Designing a minibinder against a Thermoplasmata MBL fold metallo-hydrolase

A tryptophan on a loop is the most distinctive residue of this site on the target, an MBL fold metallo-hydrolase from Thermoplasmata. Neighboring loops add a phenylalanine, several histidines and some charged side chains. All structures and binding outcomes here are computed predictions, not measurements.

Target sequence: MKIVIVYDNIANEPFKSGWGFSCYIKEKQILFDTGDNGRALLHNMELLGIDPKEIEKIVLSHDHFDHSGGLKSLLGINQDIEIFVPEGFSRFKLRGIKNYRIVAEPLEISEGCIVSGGIDKRKFEQFLMVRTAKGIAIITGCAHPGLDNILGFAERFGKVHAVIGGFHGFRDIHLLEGIDLVVPCHCTKYKKEIMEMDNSENCQVGKEIVLE

Starting binder, 69 residues: QVYTDPEDLEDALIQIVALTAKNMGLPVNWEVVDEFEAFYRRAQAEDGVPPTEAGIAAVAREFLRRRSQ

Co-folded model of the target and the binder:
Amino acid sequence: MKIVIVYDNIANEPFKSGWGFSCYIKEKQILFDTGDNGRALLHNMELLGIDPKEIEKIVLSHDHFDHSGGLKSLLGINQDIEIFVPEGFSRFKLRGIKNYRIVAEPLEISEGCIVSGGIDKRKFEQFLMVRTAKGIAIITGCAHPGLDNILGFAERFGKVHAVIGGFHGFRDIHLLEGIDLVVPCHCTKYKKEIMEMDNSENCQVGKEIVLE
Amino acid sequence: QVYTDPEDLEDALIQIVALTAKNMGLPVNWEVVDEFEAFYRRAQAEDGVPPTEAGIAAVAREFLRRRSQ
């Protein structure tokens, strides 16, 4: 199984960079978040050979502009996409969208792909868990509920093998030492410190992460 | 709406300046975010700016206004 970073703060030409995050699970046809700028998102997808008409599902971690901003551009091309949002997601951003589902409890949306729903009553952010032969791969938007809390929640579903996405202000780096792969993206304030670990890999647009 | 937890405040500083810059049509990147954090910490220490959503947003607007000149 392959995860491809489609939108991130870091990109080499001819990719477009921006303040935001998105990644794609090609085998599951699941897009996680949509970045900010729909034009940049679609540009990067074209370069990566990702056809927006093939997307079956979008998981939105939360409703901040840098994670949900590309949504309407994608729906302008493919109106059949099923959209999964946490409780508390902006109803304004859902206006005119018919094919969405609010995730209140952990929900398996495809074989081995589980949307957490919100884990914190105030932060309204969800994450995606992907089952692999080596354990759970976590994909997170910004980890506003706290990456420590996300790791603890995911343990109910299996051993955490990988964690990918934005970690915001997470700084308890020792909690990452037992994880096989850590990919700090987008809003990760202490990315430099995390990248000092042997189990870390840099995040940028076009990065492919292979999970077995 | 008072950010008493240091981690919650740090999260709020990033989130609010990014949104404020976006709404003002200004660039959003780590340089902006890091410079804002320093600016806010000075305002907090020198002027006693409250760690509230409204207080942070007001400082963010002033910071971004100065930076864009």

At the start, the binder's first helix lays I14, A18, L19 and K22 across a surface formed by target W19, F65 and H168. Binder V28, in the following loop, and W30 and V33, in the second helix, also gather around W19. Salt bridges link binder D8 to target K123, binder K22 to target D36, and binder E10 and E37 to target K189. Every substitution below is in the binder and is made on the running best.

1. For D8Y/V28Q, the model expects binding to fall sharply. D8 normally pairs with target K123, while V28 rests against target W19. The variant cannot be placed reliably on the target, so its new contacts are unknown. Losing a charge pair and a nonpolar contact together is a plausible cause, and the starting design stays.

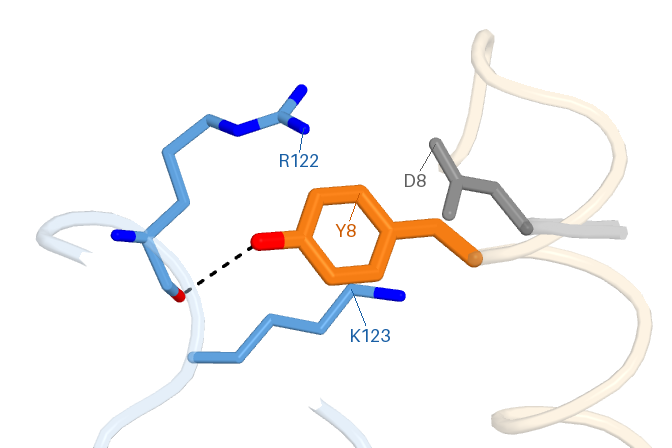
Binder substitution D8Y, with the old side chain in gray, the new one in orange, and target R122 and K123 in blue. Dashes in these pictures mark polar contacts in a single prediction; a bond that most other predictions lack is treated as absent in the text.

2. In terms of predicted binding, E10Y/L19R makes the binder inferior to the running best. E10's salt bridge to target K189 and hydrogen bond to target Y190 give way to a hydrogen bond with K189, and binder D11 loses touch with target H168. R19 still meets target F65, but it may be costly to put a charge where leucine offers a nonpolar surface.

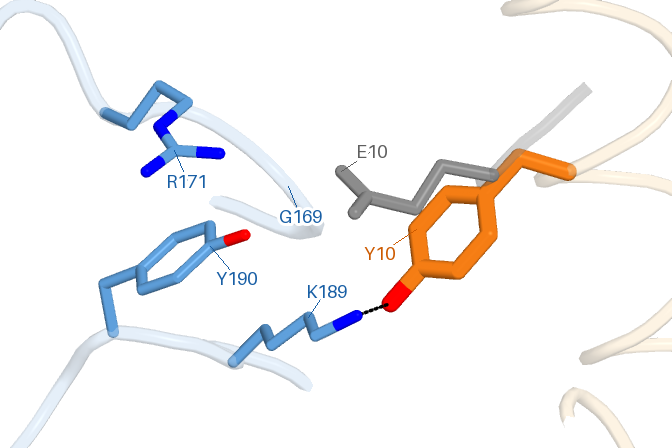
E10Y with target G169, R171, K189 and Y190.

3. Judged against the running best, E10F/K22H confers about no change in predicted binding and is not kept. F10 gives up glutamate's polar contacts to lie against target G169 and K189. H22 stays on target F65 and replaces the salt bridge to target D36 with a hydrogen bond. Binder D34 gains a salt bridge to K189, which may offset the losses.

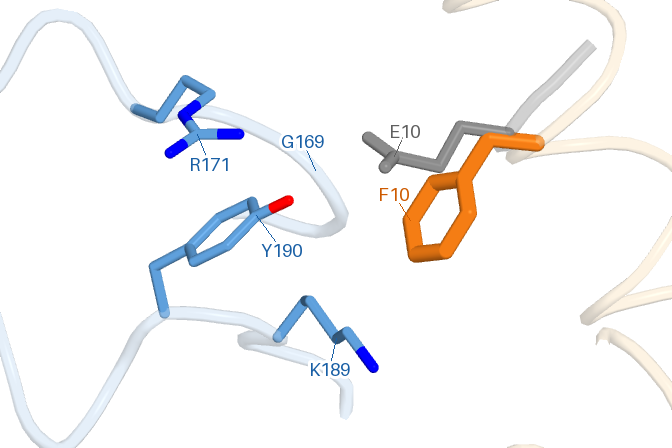
E10F with target G169, R171, K189 and Y190.

4. Following K22N/W30Y, the binder is predicted to bind far more weakly. N22 still touches target F65 but has no charge to pair with target D36. Y30 keeps target W19, C187 and the hydrogen bond to the H186 backbone, while losing T188 and K189. Either change could be responsible, and a new backbone hydrogen bond between binder D11 and target H168 does not compensate.

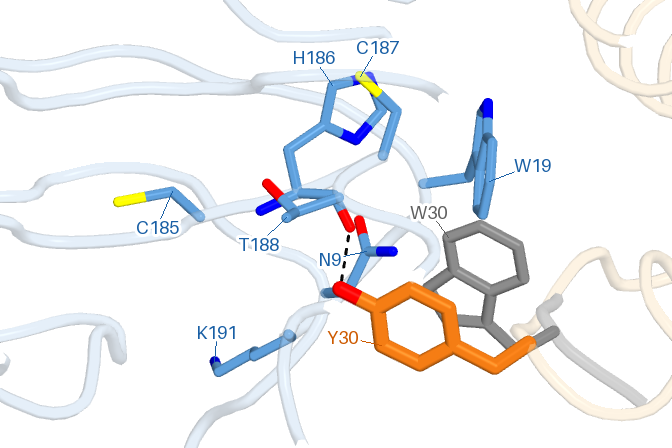
W30Y with target residues including W19, H186, C187 and T188.

5. Introduce D8Y/D11Y and what you get is a decline in modelled binding. Y8 loses the salt bridge to target K123 and finds no lasting partner, while Y11 keeps target H168 and adds G169. Removing both acids from a stretch that faces a basic part of the target may outweigh the added contact.

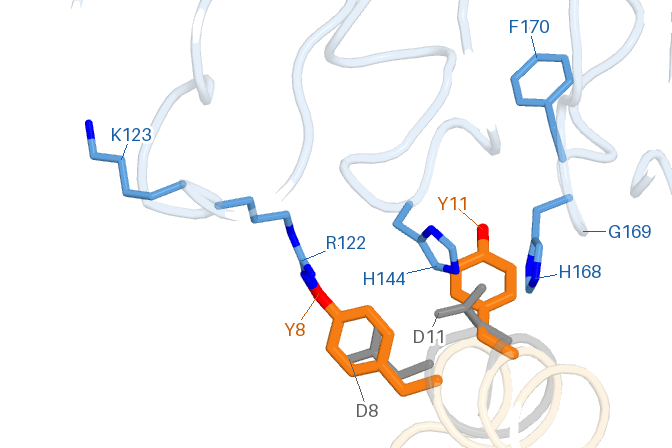
D8Y/D11Y with target residues including R122, K123, H168 and G169.

6. For E10D/I14V, the model expects binding to hold about level, and neither substitution is kept. The shorter D10 no longer holds target K189 or Y190. V14 preserves the contacts with target W19 and H168, and binder D11 picks up target H144. This suggests that E10's polar contacts are dispensable.

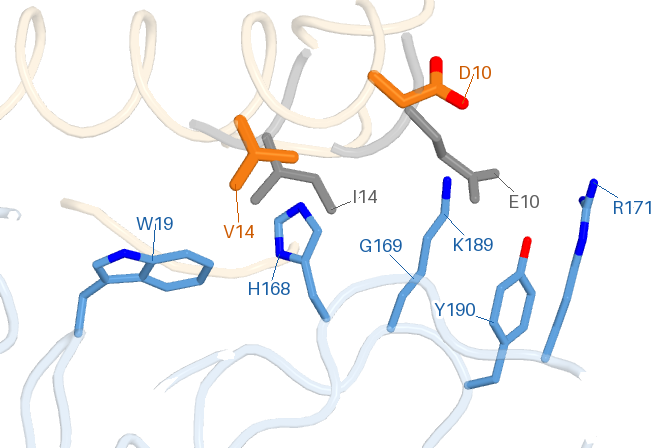
E10D/I14V with target residues including W19, H168, K189 and Y190.

7. In terms of binding the target, V28S/D47L is predicted to leave the binder inferior to the running best. S28 still meets target W19, though a small polar side chain probably covers the indole ring less well than valine. Position 47, in the second helix, has no lasting target contact before or after, so the contacts cannot explain any effect it has.

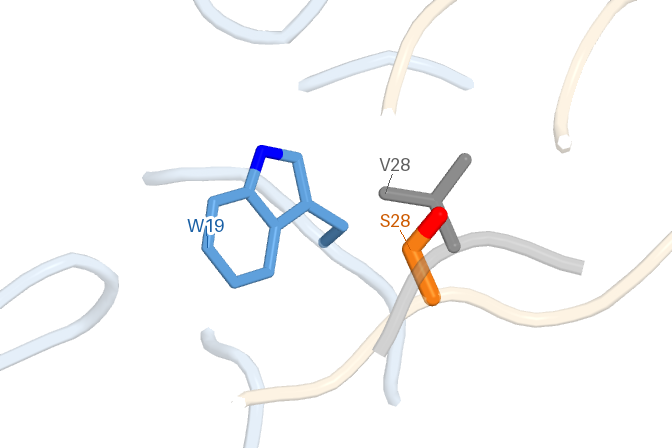
V28S beside target W19.

8. Judged against the running best, I14M/W30M confers improved predicted binding, and both substitutions are carried forward. M14 touches target W19 and H168, as isoleucine does. M30 retains target W19, C187 and K189 but gives up T188 and the hydrogen bond to the H186 backbone. The contacts alone do not explain the gain. Flexible, nonpolar methionines may simply settle around W19 more comfortably.

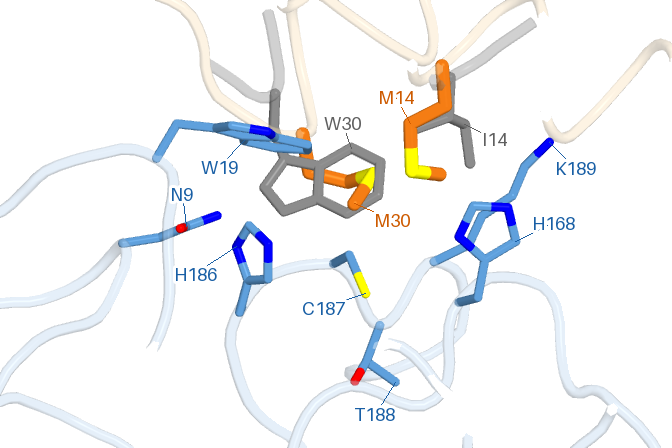
I14M/W30M with target residues including W19, H168, C187 and K189.

9. Following M14I/G55E, the binder is expected to bind more weakly than the new running best. The restored I14 still touches target W19 and H168, and position 55, in the third helix, makes no sustained contact as either residue. The result fits a preference for unbranched methionine at 14, but replacing glycine with glutamate could also disturb the binder's own fold.

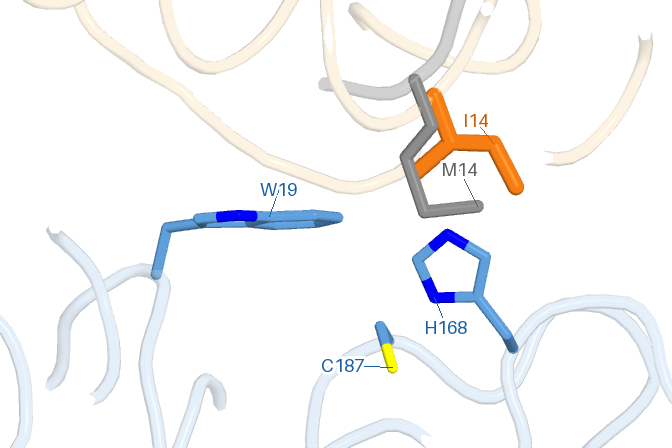
M14I with target W19, H168 and C187.

10. Introduce D8I/E10L and what you get is no real shift in computed binding, so the running best stands. I8 drops the salt bridges that D8 now makes with target R122 and K123, and L10 leans on target K189 without pairing charges. Binder D11 gains a hydrogen bond to target H144, while binder M14 moves from target W19 to K189. The interface seems able to rearrange around the loss of these acids.

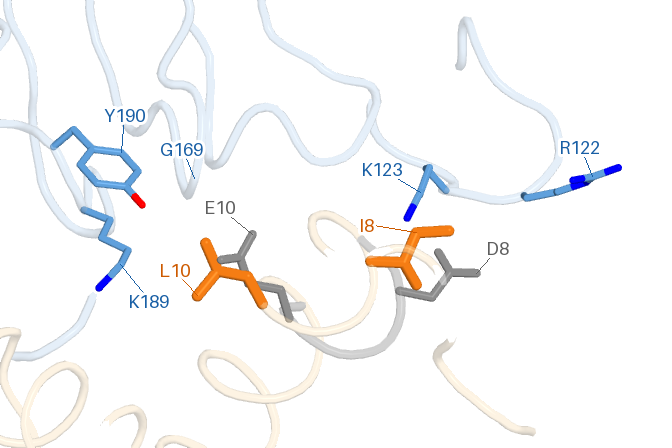
D8I/E10L with target residues including R122, K123 and K189.

11. For E10D/L19F, the model expects binding to hold roughly steady, and the pair is not kept. Aspartate again loses the salt bridge to target K189. F19 takes over leucine's contact with target F65, with no evident reward for the added aromatic ring.

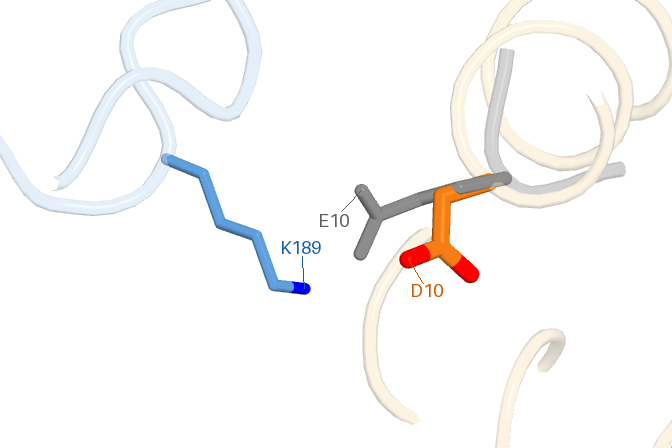
E10D beside target K189.

12. In terms of predicted binding, E7V/Q15Y makes the binder superior to the running best, which it replaces. Q15 touches and hydrogen-bonds to target H64, whereas Y15 gives up that bond and lies against both H64 and F65. Broader ring contact is a plausible source of the gain. Position 7 has no lasting contact either way, but E7 sits near target D172 in the starting design, so removing its charge may also help.

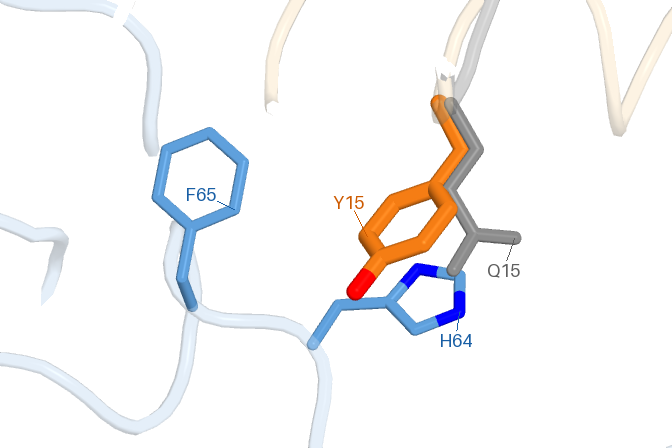
Q15Y with target H64 and F65.

13. Judged against this running best, A18V/E37Q confers diminished binding in the model. V18 touches target W19 and F65 like alanine, but its branched side chain may crowd them. Q37 reduces a salt bridge with target K189 to a hydrogen bond. Binder E10 also loses its bridge to K189, and binder M14 and K22 lose packing against target C187 and D36 respectively, which suggests that the first helix shifts.

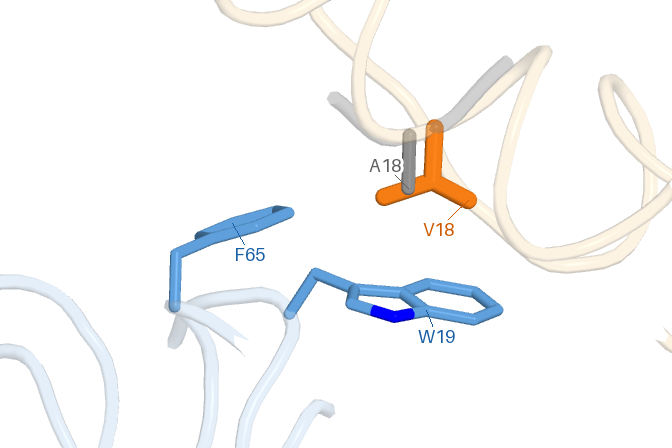
A18V with target W19 and F65.

14. Following L19I/N29H, the binder is predicted to bind more weakly. I19 remains against target F65, and loop position 29 only grazes target W19 as either residue. These unchanged contacts offer no explanation, although isoleucine generally suits a helix less well than leucine.

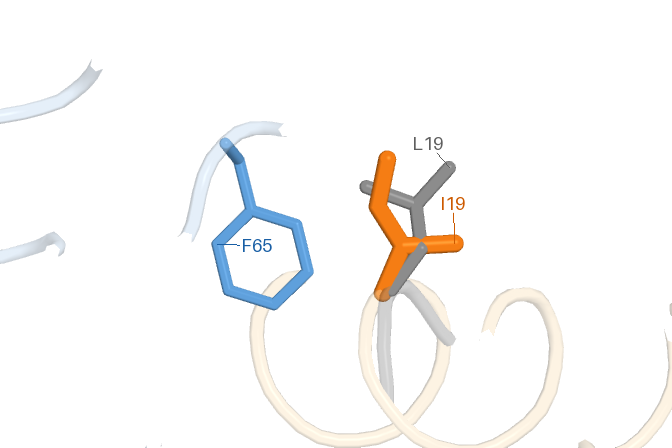
L19I beside target F65.

15. Introduce D11Q/M30Y and what you get is a decline in expected binding. Q11 stays against target H144 and H168, but trades the K123 salt bridge and H168 hydrogen bond for a hydrogen bond to the H144 backbone. Y30 keeps target W19 and exchanges C187 and K189 for N9 and H186, bonding to the latter's backbone. Binder M14 loses target C187 too. Both the missing charge and the altered packing are possible causes.

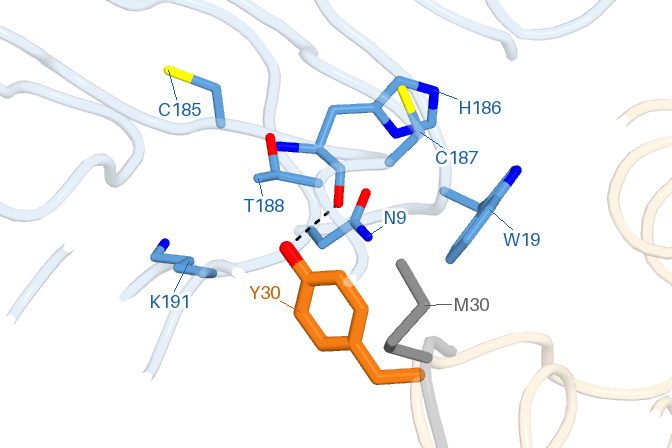
M30Y with target residues including N9, W19, H186 and C187.

16. For A18F/K22W, the model expects binding to fall steeply. In the running best, A18 fits against target W19 and F65, while K22 lies along F65 and pairs with target D36. No dependable bound arrangement emerges for the variant. The large rings may overfill this space, and tryptophan cannot replace lysine's charge.

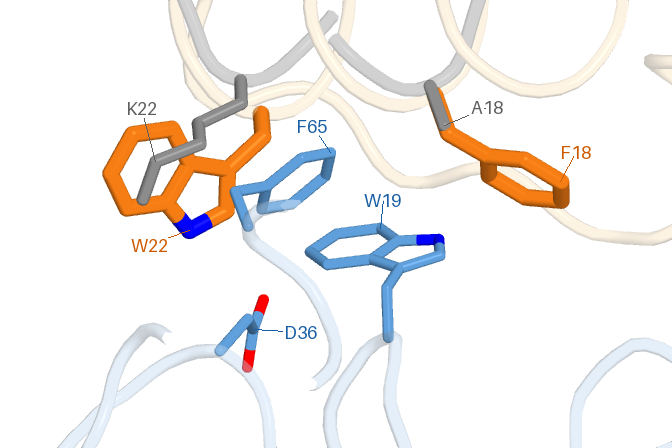
A18F/K22W with target W19, D36 and F65.

The best design overall is variant 12, which carries E7V/I14M/Q15Y/W30M and is predicted to bind far better than the start.

Final sequence: QVYTDPVDLEDALMYIVALTAKNMGLPVNMEVVDEFEAFYRRAQAEDGVPPTEAGIAAVAREFLRRRSQ

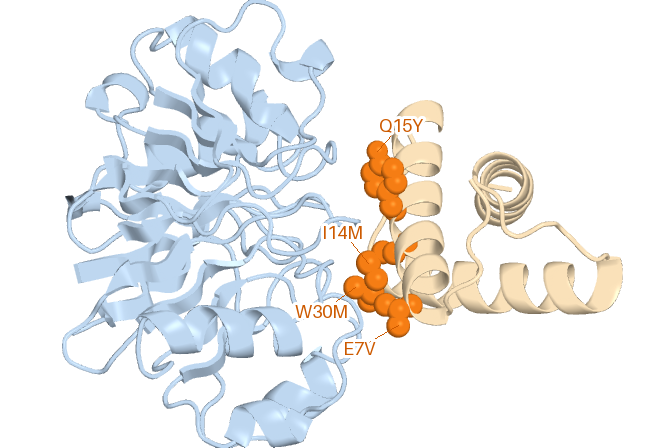
The final complex, with the target in pale blue, the binder in pale orange, and the side chains that differ from the start as orange spheres.

The predictions favor a close nonpolar fit around target W19 and F65, though substitutions come in pairs throughout, so preferences at single positions remain inferences. On the binder, that means flexible methionines at 14 and 30, tyrosine at 15 spanning target H64 and F65, a small alanine at 18, and valine at 28 alongside the untested V33. Position 19 takes leucine or phenylalanine.

Around this core, the predictions favor keeping binder K22 opposite target D36, binder D11 by target K123 and H168, and binder E37 opposite target K189. Histidine appears tolerable at 22, where it still bonds to D36. Binder position 10 is permissive, position 8 can accept isoleucine, and position 7 does not need its acid.

The changes to avoid on the binder are those that accompany weaker predicted binding: extra bulk at 18, polar residues at 28, tyrosine at 8 or 30, arginine or isoleucine at 19, loss of the acid at 11 or 37, and asparagine or tryptophan at 22.